User: The target is Pan44_44220, a bacterial protein of the UPF0102 family, or possibly one domain of it. The binder is an antibody Fv with a heavy and a light chain. Where does it sit?

Target sequence: MNPRGWLTRLLGDEGERIAARHLKSKGYRILARQARSRLGEIDLIARDRDVIVFVEVKSRRDQREGSPAEAVDRRKQRKLTQLALGWLKTRRLLGHPARFDVIAIRWDADGKPDIKHEQSAFDAADLGQMY

Starting binder: VH: QVQLQQSGAELVKPGASVKLSCKASGYTSIYSAFYWVKQRPGQGLEWIGEIFPFDDNINFNEKFKSKATLTVDKSSSTAYMQLSSLTSEDSAVYYCTRWQGSQYWGQGTLVTVSA VL: DIQMTQSPASLSVSVGETVTITCRASENIKNRLAWYQQKQGKSPQLLVYAASKLADGVPSRFSGSGSGTQYSLKINSLQSEDFGSYYCQHRYAYPFTFGGGTKLEIK

Model: The modelled site has a charged part, with target R29, R47, R49 and D50 beside L31. Next to that lie a helix bearing W87 and R91 and a loop running from R92 to P97. Numbering is sequential along each chain and follows no antibody scheme.

None of these binders has been made or tested, so every structure and binding effect is a prediction. Each variant is compared with the reference, meaning the best design so far.

User: Heavy Y35, in CDR-H1, only grazes target D50. Would Y35H bind any differently from the starting design?

Model: Yes, it is predicted to bind far more weakly, and the swap is dropped. The variant has no reliable pose. Such a faint contact doesn't explain the loss, though the tyrosine may support the surrounding loops.

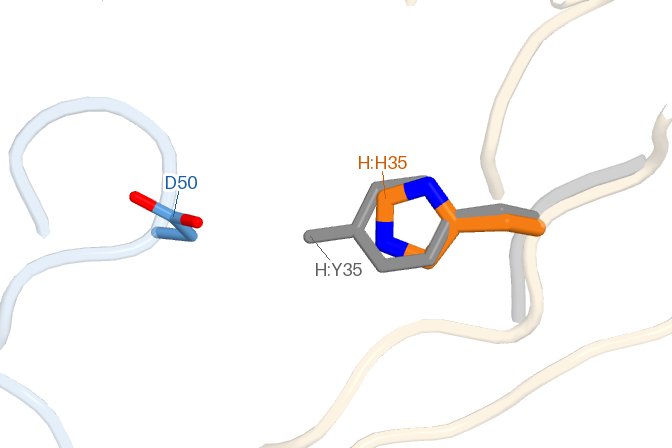
Heavy Y35H is laid onto the earlier pose near target D50, with the old side chain gray, the new one orange and target residues blue. Here and below, any dashes link polar atoms that lie close in one sampled model; some don't hold up in repeat predictions, and the text doesn't count them.

User: Heavy Y27, also in CDR-H1, rests against target R92. Does Y27F do anything to binding?

Model: Yes, it weakens predicted binding sharply, so tyrosine stays. The complex can't be modelled with confidence. Phenylalanine lacks only the hydroxyl, which suggests that group matters, although the starting contacts don't show how.

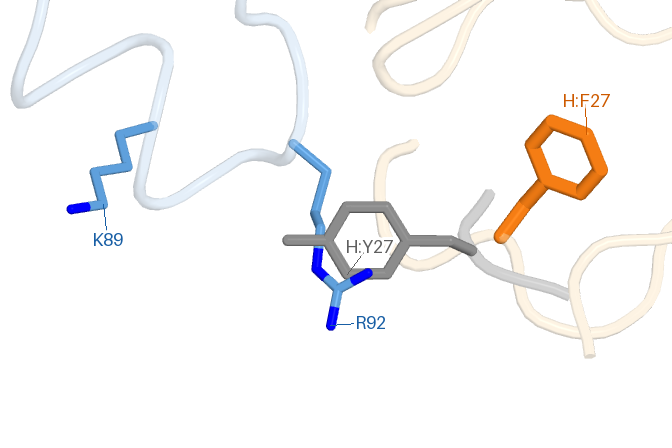
Heavy Y27F is shown with target K89 and R92.

User: Light Y94, in CDR-L3, lies against target R49. What would you anticipate from Y94E?

Model: A large decline in predicted binding, so the reference stands. No dependable pose emerges. Glutamate could in principle pair with arginine, but it probably can't replace the broad surface that a ring offers.

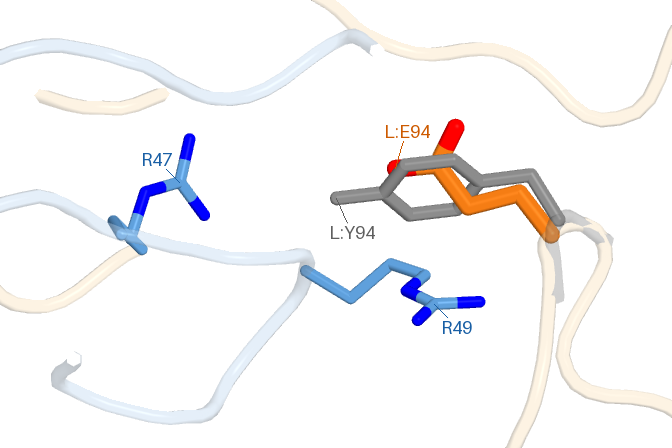
Light Y94E is laid onto the earlier pose beside target R47 and R49.

User: Heavy N57, in CDR-H2, touches target R29. Would N57D change how well the binder holds?

Model: Yes, it is predicted to bind more strongly, and this variant becomes the reference. D57 keeps the contact with R29 and forms salt bridges to target R29 and R47. Aspartate is nearly the same shape as asparagine, so the gain likely comes from placing negative charge beside these arginines.

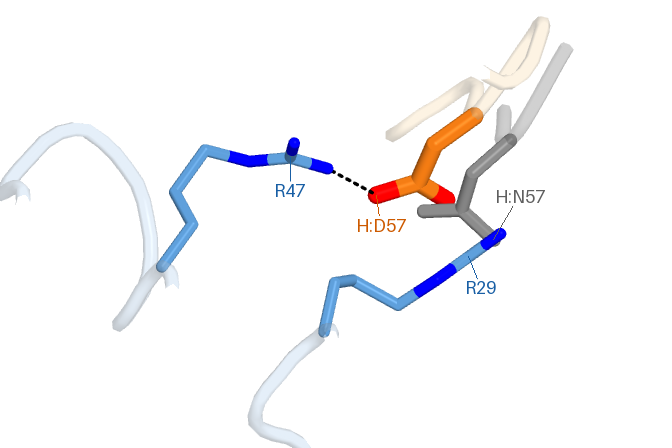
Heavy N57D is shown with target R29 and R47.

User: Light Y92, in CDR-L3, makes a backbone hydrogen bond with target R49. Does Y92N affect binding?

Model: Not really. It is predicted to be neutral and isn't kept. The hydrogen bond survives, presumably because it doesn't need the ring. Light R32 loses its salt bridge to target D50, at little apparent cost.

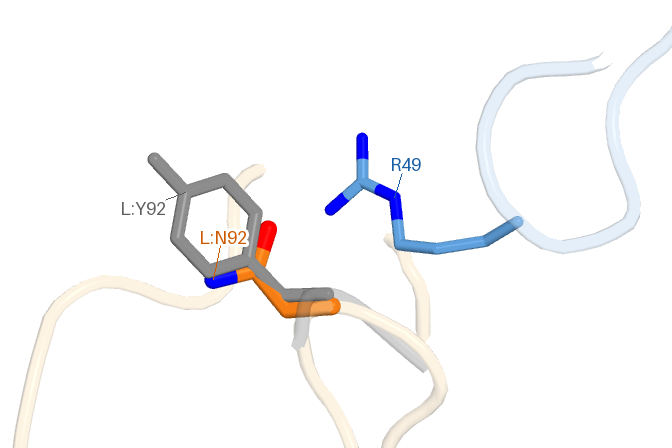
Light Y92N is shown with target R49.

User: In the current reference, heavy D55 in CDR-H2 also forms salt bridges with target R29 and R47. What should I expect from D55N?

Model: A steep drop in predicted binding, so D55 stays. N55 makes no lasting contact with the target. This mirrors the swap at heavy 57: at both positions the acid outperforms the amide, which points to charge as what these arginines favor.

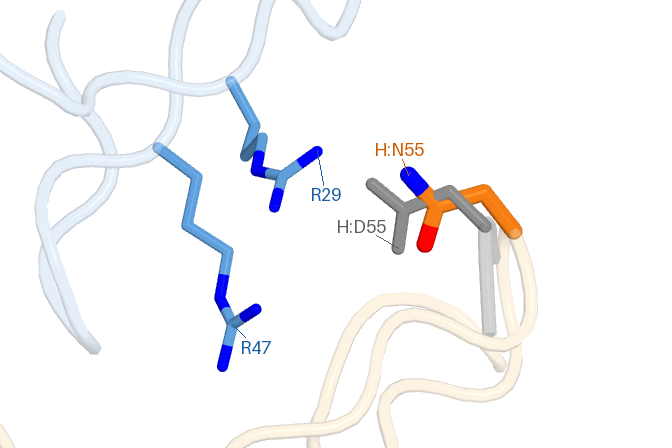
Heavy D55N is shown with target R29 and R47.

User: Back to heavy Y35 and its faint contact with target D50. Would Y35N bind differently from the reference?

Model: Yes, far more weakly by prediction, and it is discarded. The binder's placement is again uncertain. Histidine and asparagine are both smaller and more polar than tyrosine, so its bulk may be needed within the antibody, where this position usually lies near the junction of the chains.

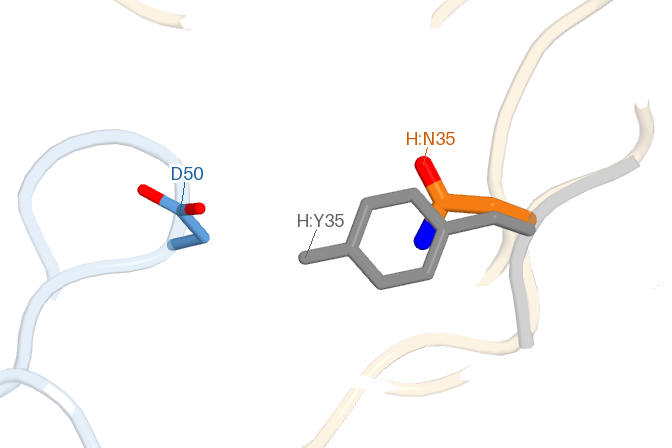
Heavy Y35N is laid onto the earlier pose near target D50.

User: Light F96, in CDR-L3, now just brushes target D50. Does F96V make a difference?

Model: Yes, it weakens predicted binding and is set aside. V96 has no consistent target contact, and a new hydrogen bond from heavy Y35 to D50 doesn't compensate. Valine may be too short to fill this space.

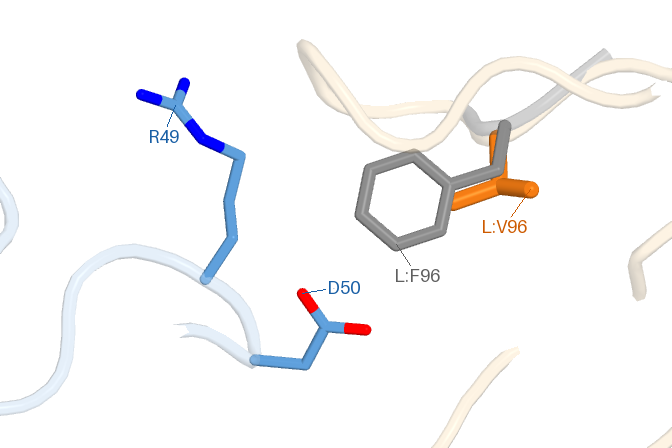
Light F96V is shown with target R49 and D50.

User: What would you anticipate from Y92F, at the light position with the backbone hydrogen bond to target R49?

Model: Essentially no change in predicted binding, so the reference remains. The bond persists, and heavy S29 picks up a contact with target R92. Tyrosine, asparagine and phenylalanine all fare alike here, as you'd expect if the main chain does the work.

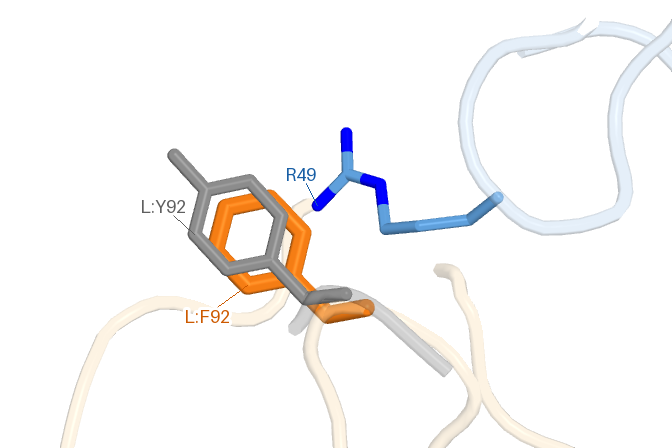
Light Y92F is shown with target R49.

User: Its neighbor, light A93, is in slight contact with target R49. Would A93P bind any differently?

Model: Yes, it is predicted to bind more weakly, so alanine stays. Proline still skims R49, while light R32 loses its salt bridge to target D50. Y92N lost that bridge harmlessly, so the likelier cause is proline constraining the CDR-L3 backbone.

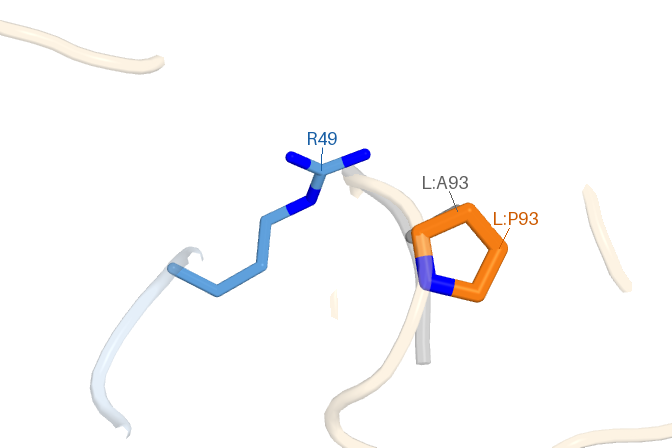
Light A93P is shown with target R49.

User: Heavy G101, in CDR-H3, lightly touches target L94, G95 and H96. Does G101L alter binding?

Model: Yes, predicted binding falls heavily, and glycine is retained. There is no trustworthy pose to inspect. Leucine may crowd the target loop, or CDR-H3 may need a backbone shape that glycine adopts more easily.

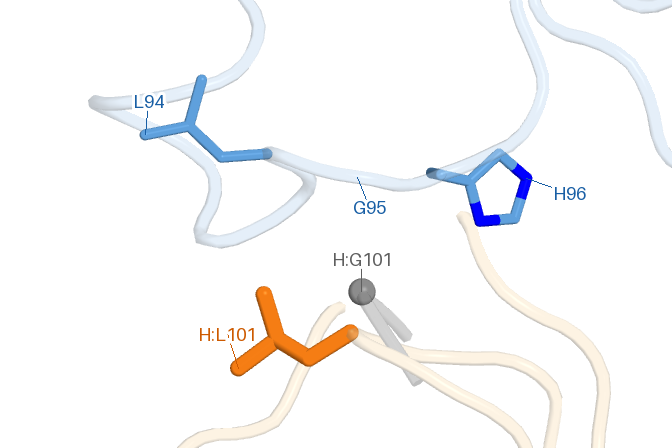
Heavy G101L is laid onto the earlier pose beside target L94, G95 and H96.

User: Heavy S29, in CDR-H1, hydrogen-bonds to the backbone of target R91. What outcome do you expect for S29N?

Model: An improvement in predicted binding, and the new reference carries it along with N57D. N29 keeps the bond to R91. Heavy Y27 gains a hydrogen bond to the backbone of target T90 and a contact with R91, and heavy D55 settles against target R29. Heavy Q100 loses its bond to the backbone of target R92.

Since the direct bond is preserved, the benefit seems to come from CDR-H1 seating better against the end of the helix.

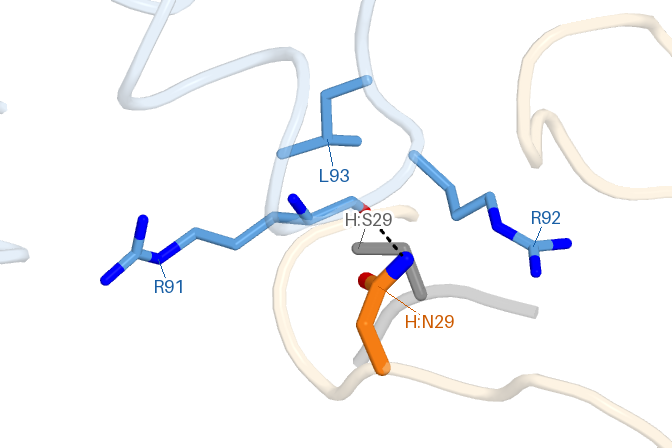
Heavy S29N is shown with target R91, R92 and L93.

User: With heavy N29 now bonded to the backbone of target R91, would N29Y bind differently?

Model: Yes, the prediction is far weaker binding, so N29 stays. Y29 bonds to the backbone of target T90 instead and lies against T90, R91 and R92. Meanwhile heavy Y27 loses its bond to T90 and its contact with R91. The large ring appears to displace its neighbor, so extra contact at one position can cost the interface overall.

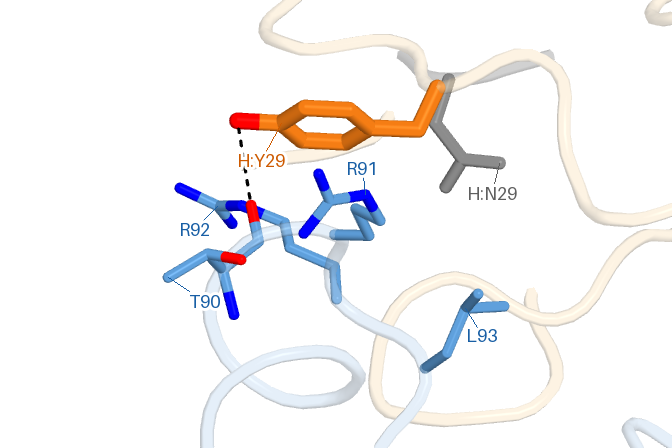
Heavy N29Y is shown with target T90, R91, R92 and L93.

User: In this reference, light F96 sits against target D50. Does F96W do anything?

Model: Not really. Predicted binding is about the same, and the swap isn't adopted. W96 keeps the D50 contact, while light R91 loses touch with target P97. There seems to be room for a larger ring, but no reward for it.

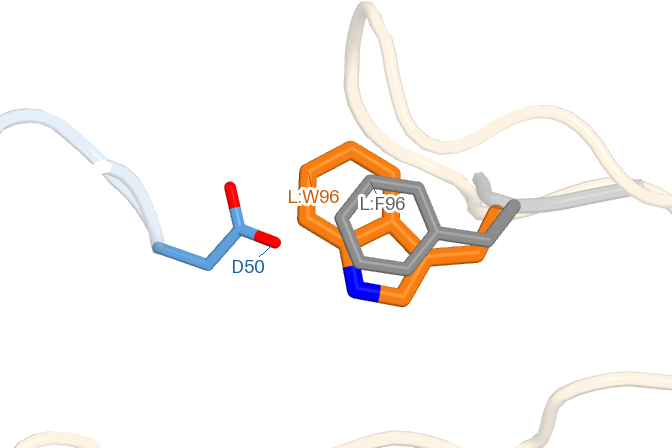
Light F96W is shown with target D50.

User: Heavy F54, in CDR-H2, leans on target L31. If it became valine, F54V, what would you anticipate?

Model: A decline in predicted binding, so phenylalanine remains. V54 only grazes target L31 and R47. Heavy W99 also loses contact with target L93, and light R91 with P97. Valine is hydrophobic too, but probably lacks the reach to cover the leucine.

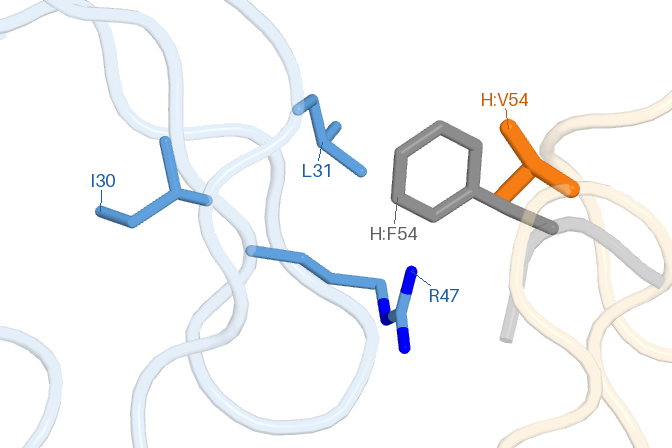
Heavy F54V is shown with target I30, L31 and R47.

User: Would F96K, at the light position resting against target D50, bind differently from the reference?

Model: No, essentially no differently in the prediction, and F96 is kept. K96 lies against D50 and forms a salt bridge with it, but light R91 loses both its own bridge to D50 and its contact with target P97. One bridge apparently just replaces another. With phenylalanine, tryptophan and lysine comparable and valine worse, reach seems to matter more here than aromaticity.

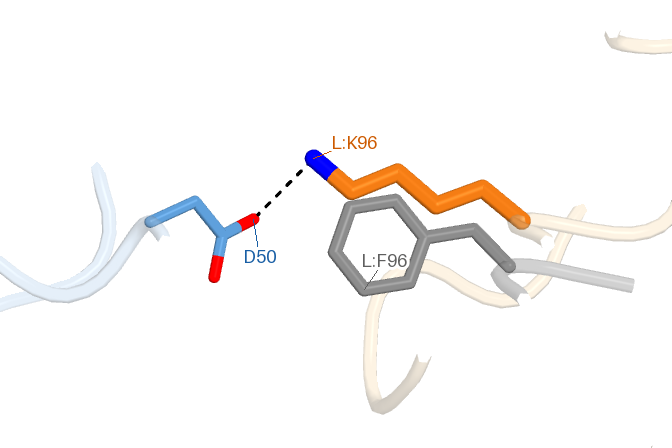
Light F96K is shown with target D50.

User: Light Y94 still lies along target R49. Does Y94R have an effect?

Model: Yes, it greatly weakens predicted binding and is not carried forward. No convincing pose is found. Repulsion from R49 could contribute, but glutamate fared badly too, so the shared cause is more likely the loss of the tyrosine ring.

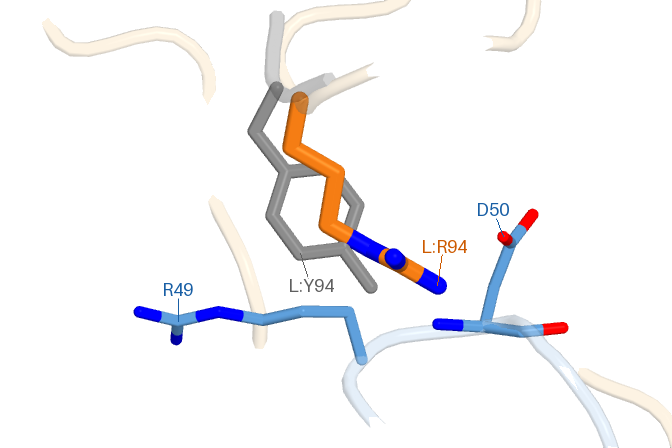
Light Y94R is laid onto the earlier pose beside target R49 and D50.

User: Which design comes out best overall?

Model: The one with heavy N57D and heavy S29N, and an unchanged light chain. It is predicted to bind far better than the start, though its modelled interface is only moderately confident.

Final binder: VH: QVQLQQSGAELVKPGASVKLSCKASGYTNIYSAFYWVKQRPGQGLEWIGEIFPFDDDINFNEKFKSKATLTVDKSSSTAYMQLSSLTSEDSAVYYCTRWQGSQYWGQGTLVTVSA VL: DIQMTQSPASLSVSVGETVTITCRASENIKNRLAWYQQKQGKSPQLLVYAASKLADGVPSRFSGSGSGTQYSLKINSLQSEDFGSYYCQHRYAYPFTFGGGTKLEIK

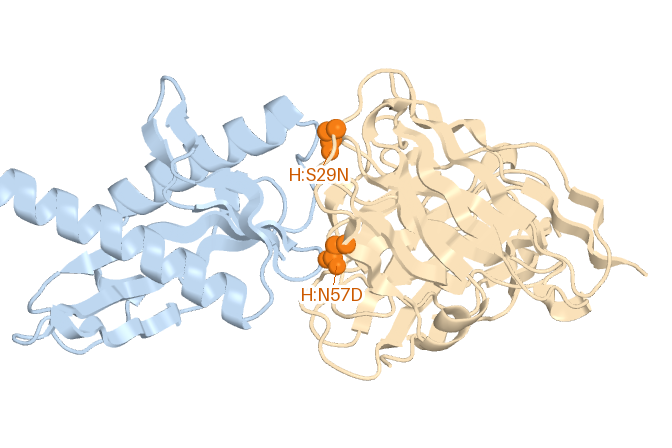
The whole final complex has the target in pale blue, the binder in pale orange and side chains that differ from the start as orange spheres.

User: So what does this target want from a binder?

Model: The predictions favor acids at heavy 55 and 57, facing target R29 and R47, and a large hydrophobic ring at heavy 54 over L31. At the helix end, they favor a compact hydrogen-bonding residue at heavy 29, asparagine being the best tried, with tyrosine at heavy 27. They also favor glycine at heavy 101, whose backbone bonds to that of target R92 in the final model, and tyrosines at heavy 35 and light 94. Light 96 seems to need a side chain that reaches D50, while light 92 is tolerant.

Other modelled contacts were never varied, so their importance is less certain. Heavy Y31 meets target L31, W87 and R91, heavy F52 meets R47 and D50, and heavy W99 lies along L93 to H96. Light R91 pairs with D50, and light R32, Y49, A50 and K53 reach the stretch from target G128 to Y131.

The predictions argue against neutralizing heavy 55, removing the hydroxyl at heavy 27, adding bulk at heavy 29 or 101, and shrinking heavy 35, heavy 54 or light 96. They also disfavor proline at light 93 and either charge at light 94.